The target is a START domain-containing protein from Streptomyces, annotated as coenzyme Q-binding protein COQ10. Its site here is the exposed edge of a beta sheet, together with the adjoining sheet face and loops.

Target sequence: MENTQHTEHTVTAQAPQSVVWEVLTDIENYPNLFGATKSAVITERGDGYEIARLEVDVSGQLQAWTTRRDLDPELGVVAYRQLETAPLVEHMSGEWRALPYGPDRTQIVLTHDFAARQEGADGKVAGKFTHAEAHEMLAGAVERNSTAHLAAVRDEAERRAARAKRAA

Starting binder, a 64-residue miniprotein: QINVTFTLSKEDREEYKKFYRFLIKLYIKLIKKAENDEDGEKALEKFQEMLAEFREELRERRRR

Predicted complex (target, then binder):
């Protein structure tokens, strides 16, 4: 059990918490928000959770994984973990948090807890990389995706909030 | 905007998760009782200070 890297990224959205929550929980809309996400389909729902299959373009290659999300609307938390992971990933989990910050402001937090796979029998991760290389590649992707995903969620929530005010 | 990166053992990660979920529960109760935006902002600042102090404690464990 190797050490897990933990990251936290945050932005502030000029939108009510309830609007941010709607954006975060609408996983089937993620292809419209995140340019690399090509599809997101809920395959199972239960009491307080959902399982979805995502297809994502990673550096020109379509990859897929299965994620479980546990939804806590009272706390404004979406806890996620990958059940089936991409080739470099040993494990990946984290949370989205929508923290109210006034009636028209929300602090959005995205966390990742992750580790790259160890070298396999061929001495490589995914037939190509050392563990250190795989970890560096994964950490870079997490940083870029965290920044991009937070901006996308913020922008969509602000767009919806602005439309709601014009309609009111 | 706050970006935080650090390495955690499995046990420290679980301890951190329990701590921040507890703090979120306190924060939500405080924000529900807030009578104005200033009270809400003070609650958020305190929540973030407590969480940052705990993150620093976990980092110090890693240095040792």

The binder pairs its strand with the sheet edge and lays two helices across the face. All structures and binding effects described here come from computation, and none has been measured. Each step mutates the binder and is compared with the best design so far, the incumbent, which stays unless a replacement is announced.

Step 1. Binder I2, in the strand, makes a backbone hydrogen bond with target T10, and I28, in the first helix, rests on target P100. What do I2->Q and I28->V do?

Result: The predicted effect is neutral. Q2 only grazes target E8 and V28 target E74, while binder Y27 gains target L99. Neither original contact appears essential.

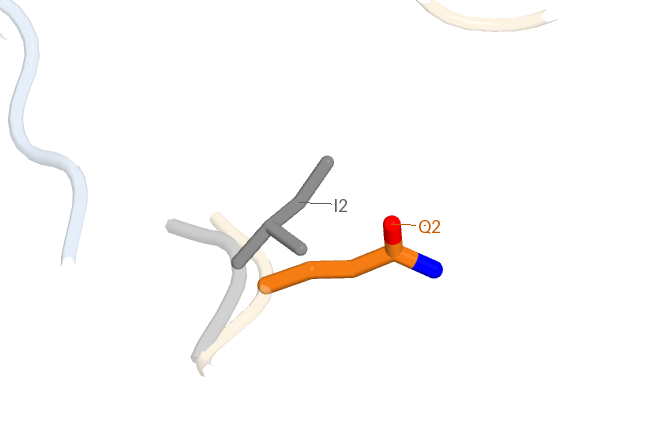
I2->Q, with no target residue near enough to draw; close-ups show old side chains gray, new ones orange and target residues blue. The close-ups each come from a single predicted structure, whose polar contacts are dashed; some don't hold up in repeat predictions, and the text doesn't count them.

Step 2. Binder V4 pairs backbones with target E8, K17 brushes target E95, K25 lies against target L75, and Q48 hydrogen-bonds to target Q107. How do V4->A, K17->N, K25->A and Q48->N fare?

Result: The predicted effect is negative. A4 keeps the pairing, but the other shortened side chains make little or no contact, and binder Y20 loses target E95. Reduced reach is a plausible shared cause.

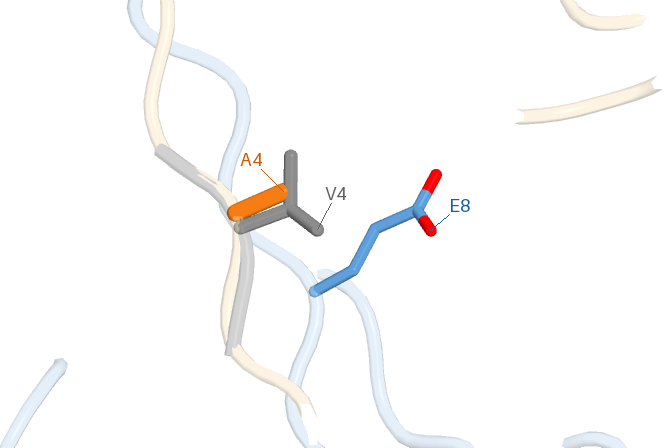
V4->A beside target E8.

Step 3. Besides V4 on target E8, binder Y16 touches target H6 and hydrogen-bonds to E8, L44 meets target Y101, and F47 meets target L99. What follows from V4->I, Y16->F, L44->K and F47->Y?

Result: A strongly negative effect is predicted, with no reliable bound structure. Removing Y16's hydroxyl or putting polar groups at hydrophobic contacts could be responsible, but the mutations cannot be separated.

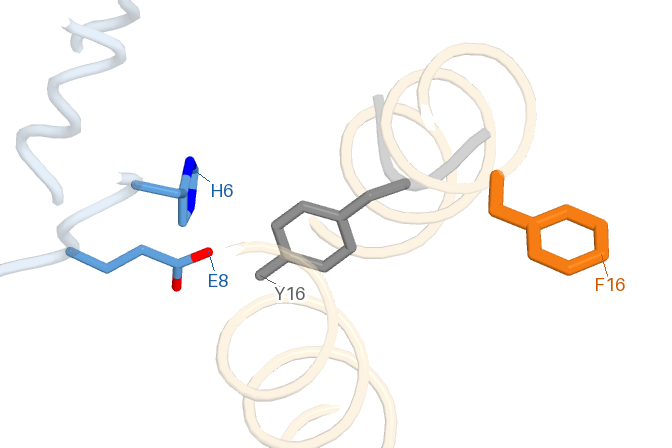
Y16->F by target H6 and E8, with the variant overlaid on the earlier pose.

Step 4. Binder I2 contacts target T10 through its backbone. What does I2->K do alone?

Result: The predicted effect is positive, and this becomes the incumbent. K2 has no stable contact, so the gain is not directly explained. Elsewhere, binder V4, I31 and E41 gain packing on target E8, Y101 and R105 respectively, while binder Y20 loses target E95.

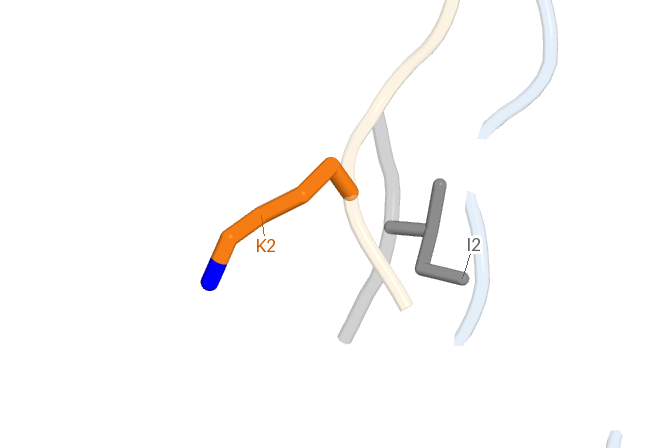
I2->K, with no target residue within drawing range.

Step 5. Binder K25, in the first helix, lies against target L75. Does K25->R matter?

Result: The prediction is essentially unchanged. R25 keeps the contact, probably because both residues offer leucine a long aliphatic stem.

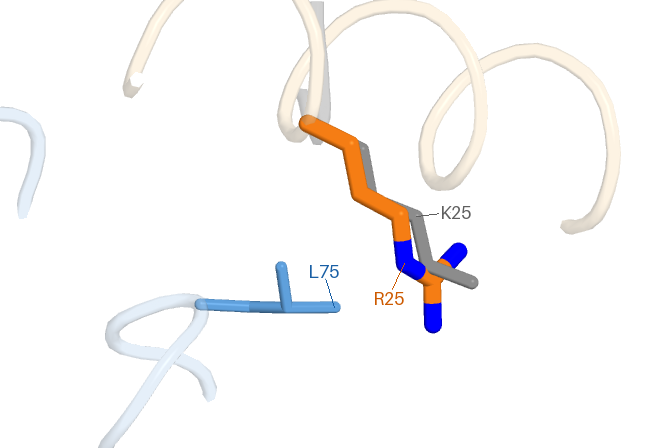
K25->R next to target L75.

Step 6. Binder L8 pairs with target T4 and touches H6, Y20 rests on target R97, I24 meets target L75 and L99, and E41 forms a salt bridge with target R105. What comes of L8->S, Y20->W, I24->F and E41->Q?

Result: Here the predicted effect is strongly negative. S8 keeps the pairing but loses target H6, and uncharged Q41 loses the salt bridge. W20 and F24 retain their partners, and W20 adds target V77, so extra aromatic bulk seemingly fails to offset the losses.

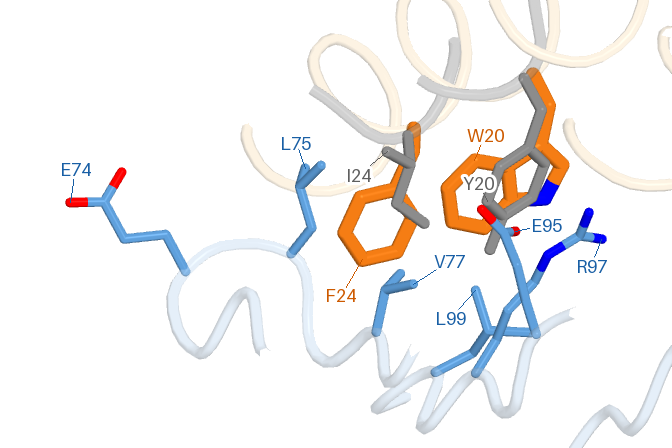
Y20->W and I24->F among target L75, V77, R97 and L99.

Step 7. Binder I31, in the first helix, touches target Y101. What happens with I31->D?

Result: The predicted effect is negligible. D31 contacts target P100 and Y101 and hydrogen-bonds to the G102 backbone. The new bond may merely repay the cost of partly burying a charge.

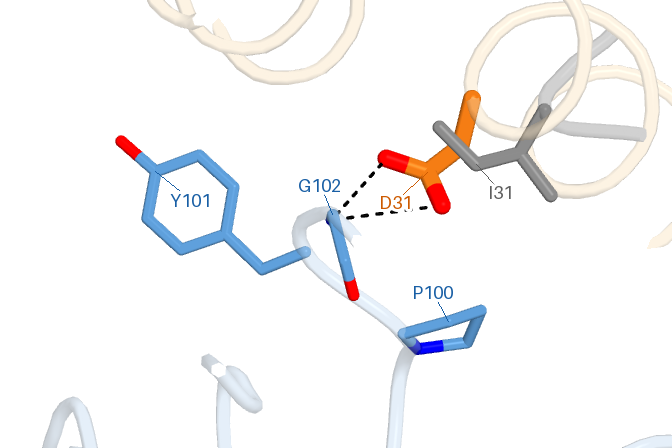
I31->D at target P100, Y101 and G102.

Step 8. Along the binder strand, K2 has no stable partner, T5 touches target Q5 and T7, F6 pairs with and packs against target H6, and T7 touches target N3. What about K2->Y, T5->S, F6->Q and T7->G?

Result: The combination has a strongly negative predicted effect. Backbone pairing with target H6 and E8 disappears, and the new residues make glancing contacts at most. Flexible glycine and the loss of sheet-favoring side chains probably loosen the strand.

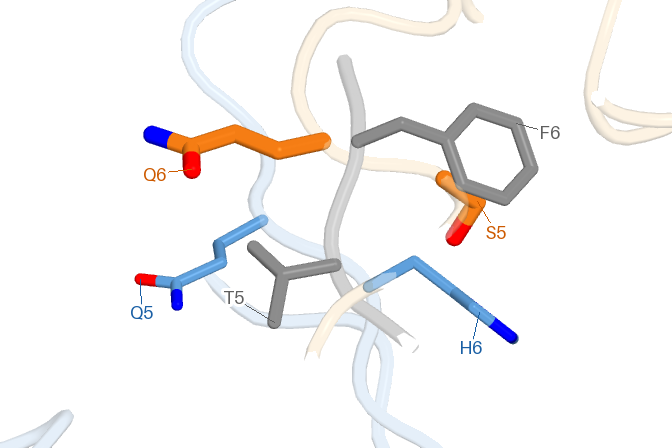
T5->S and F6->Q near target Q5 and H6, with the old binder overlaid on the new pose.

Step 9. Binder K2 lacks a lasting contact, and binder T7 touches target N3. How do K2->E and T7->L compare?

Result: A negative effect is predicted. E2 also finds no partner, L7 shifts to target Q5, and binder T5 trades its packing for a hydrogen bond to that glutamine. Charge reversal or altered strand packing could be the cause.

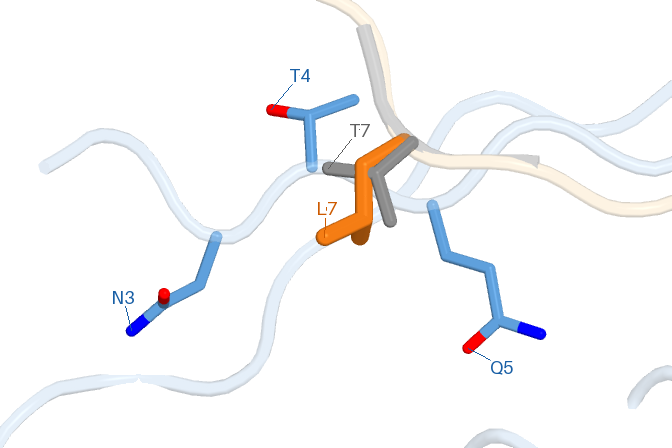
T7->L near target N3, T4 and Q5.

Step 10. Binder F6 meets target H6 with both backbone and side chain. What does F6->V change?

Result: The predicted effect is neutral. V6 preserves both interactions, suggesting that a sheet-favoring hydrophobic residue suffices without an aromatic ring.

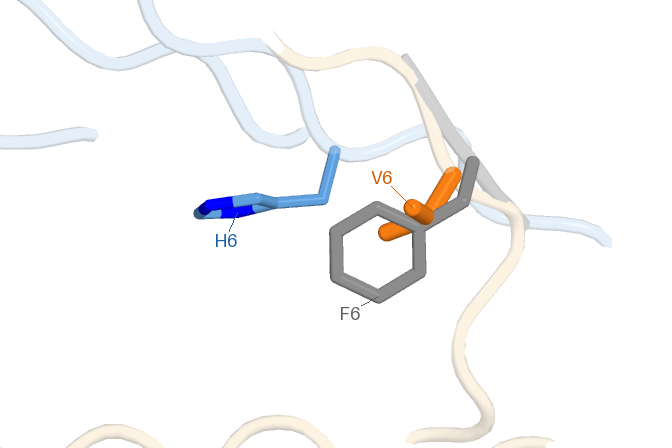
F6->V against target H6.

Step 11. Binder Q1, at the chain's start, touches target T10, and V4 pairs with and packs against target E8. What do Q1->A and V4->T bring?

Result: The predicted effect is negative, although binder K2 gains backbone pairing with target T10. A1 only skims target T10 and V11, and T4 in the binder keeps its pairing but loses the packing. Less nonpolar contact may account for the drop.

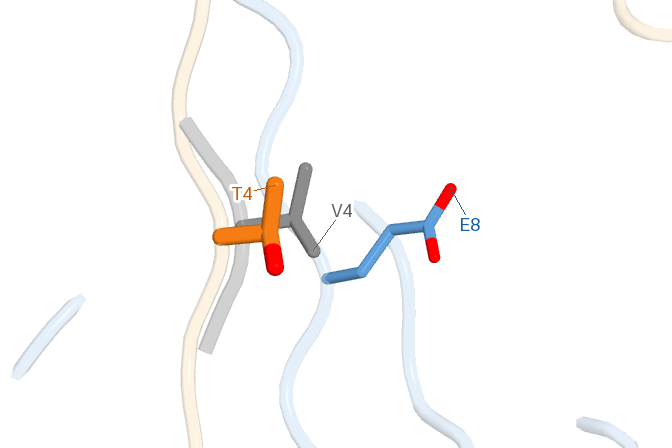
V4->T beside target E8.

Step 12. Binder N3 touches target H9, R21 and R55 form salt bridges with target E95 and E8 respectively, and L44 meets target Y101 and Q107. How do N3->Q, R21->H, L44->I and R55->K fare?

Result: Overall, the predicted effect is negative. Q3 gains a hydrogen bond to target E143, and K55 keeps its bridge. However, H21 replaces its bridge with a hydrogen bond and packing, I44 loses target Q107, and binder L8 unpairs from target T4. These losses may outweigh the gains.

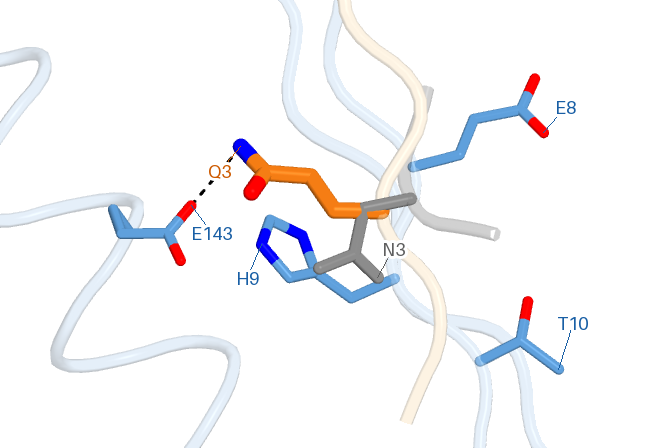
N3->Q among target H9, T10 and E143.

Step 13. Binder T5 touches target Q5 and T7, while L44, in the second helix, meets target Y101 and Q107. What follows from T5->S and L44->N?

Result: The predicted effect is positive, giving a new incumbent. S5 hydrogen-bonds to target Q5, and N44 to target Q107 while staying against Y101. Binder E41 also gains a hydrogen bond to that tyrosine. Small polar residues seem suited to these polar partners, though neither mutation is tested alone.

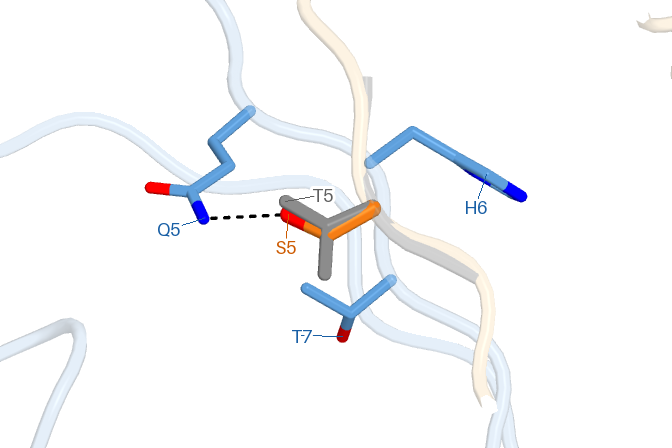
T5->S by target Q5, H6 and T7.

Step 14. Binder Y20 rests on target R97, K25 on target L75 and F47 on target L99, while E41 bonds to target Y101 and R105. What do Y20->M, K25->F, E41->I and F47->L do?

Result: A strongly negative effect is predicted. M20 and F25 keep their partners, but I41 cannot make glutamate's polar bonds, and the smaller L47 scarcely reaches target L99. Either loss could contribute.

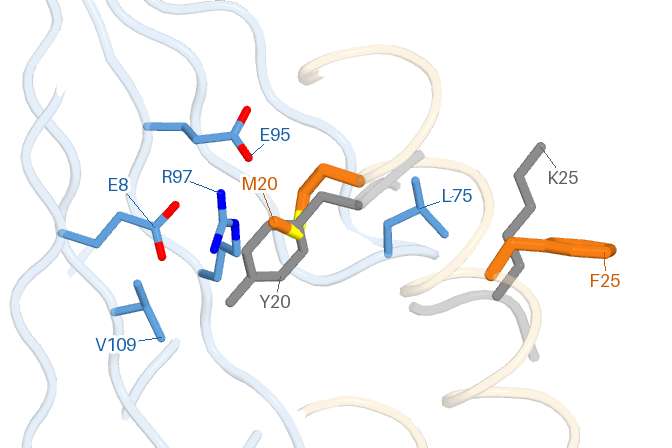
Y20->M and K25->F near target L75, E95 and R97.

Step 15. Binder Y20 lies on target R97, Y27 hydrogen-bonds to the backbone of target P100, I28 touches target L75 and P100, and R55 bridges to target E8. What about Y20->M, Y27->V, I28->V and R55->K?

Result: The predicted effect is strongly negative, and no dependable pose emerges. Shrinking several side chains may leave the first helix poorly supported. I28->V was tolerated in step 1, which tentatively points to the other mutations or their combination.

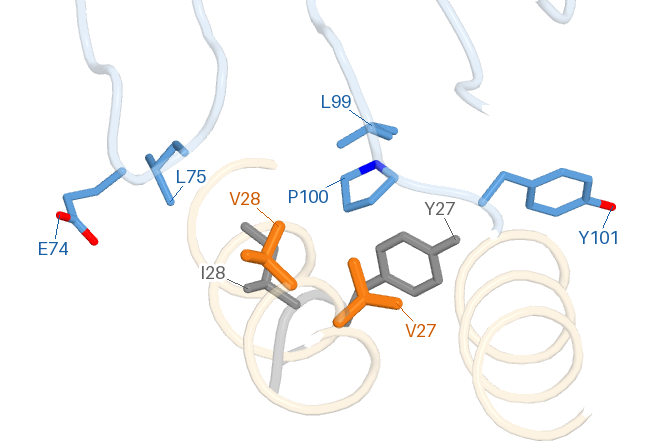
I28->V and Y27->V near target L75, L99 and P100.

Step 16. Binder I28 sits against target L75 and P100. What does I28->M do alone?

Result: This too has a strongly negative predicted effect. M28 keeps both partners, and only binder K17's touch on target E95 is lost, so the contacts explain little. A compact, beta-branched shape may fit better than flexible methionine.

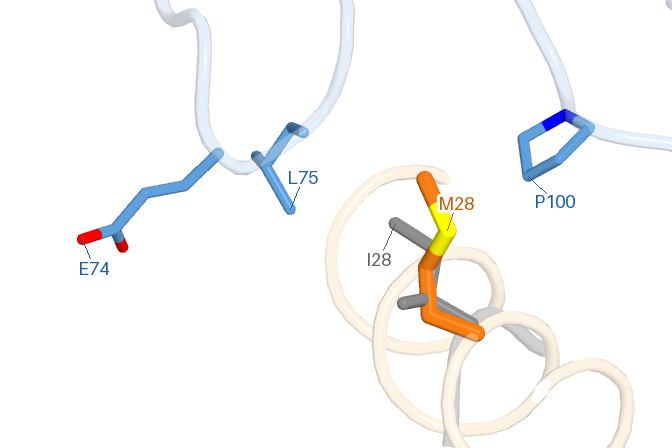
I28->M by target E74, L75 and P100.

Step 17. Binder Q1 hydrogen-bonds to target T10, N3 touches target H9, Y27 bonds to the backbone of target P100, and G40, in the second helix, has no stable contact. What comes of Q1->M, N3->R, Y27->F and G40->I?

Result: The predicted effect is positive, and the variant becomes the incumbent. M1 packs against target V11, T147 and L150, R3 adds a salt bridge with target E143, and I40 covers target Y101 and G102. Binder K2 pairs with target T10, while F27 gives up the hydrogen bond and makes only faint contact. The wider interface probably drives the gain, but no single mutation can be credited.

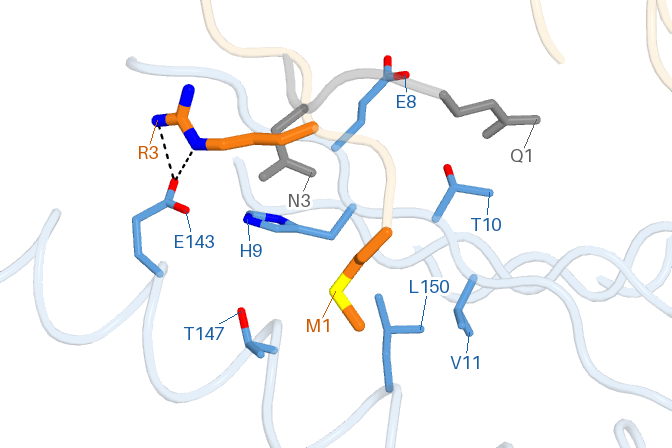
Q1->M and N3->R among target H9, V11, E143, T147 and L150, with the old binder overlaid on the new pose.

That design is the best overall, carrying Q1->M, I2->K, N3->R, T5->S, Y27->F, G40->I and L44->N. It is predicted to be far better than the start, with a confidently modelled interface.

Final binder: MKRVSFTLSKEDREEYKKFYRFLIKLFIKLIKKAENDEDIEKANEKFQEMLAEFREELRERRRR

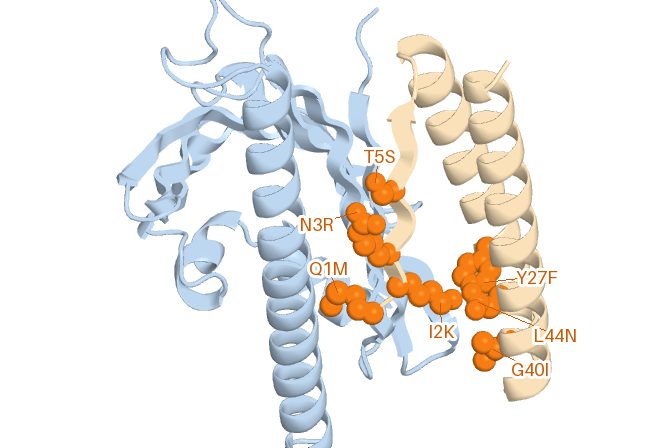
The final complex, with the target pale blue, the binder pale orange and side chains that differ from the start as orange spheres.

The predictions favor a binder strand paired with target T4, H6, E8 and T10. In the best design, binder positions 4, 6 and 8 are hydrophobic, position 2 is lysine, and serine at 5 bonds to target Q5. Methionine at 1 and arginine at 3 extend the interface to the target helix at E143, T147 and L150.

On the helices, the favored design meets target E8 with Y16 and R55, target E95 with R21, and target R105 with E41. Binder Y20 lies on target R97, while I24, I28 and F47 cover the hydrophobic patch of target L75, L99 and P100. Binder I40 and N44 both rest against target Y101, with N44 also bonding to target Q107.

The clearest thing to avoid is methionine at binder position 28. Evidence from combined mutations also argues against loosening the strand, removing the charge at 41, or replacing V4, Y20 or F47. Arginine at 25, valine at 6 and aspartate at 31 are tolerated, but bring no predicted gain.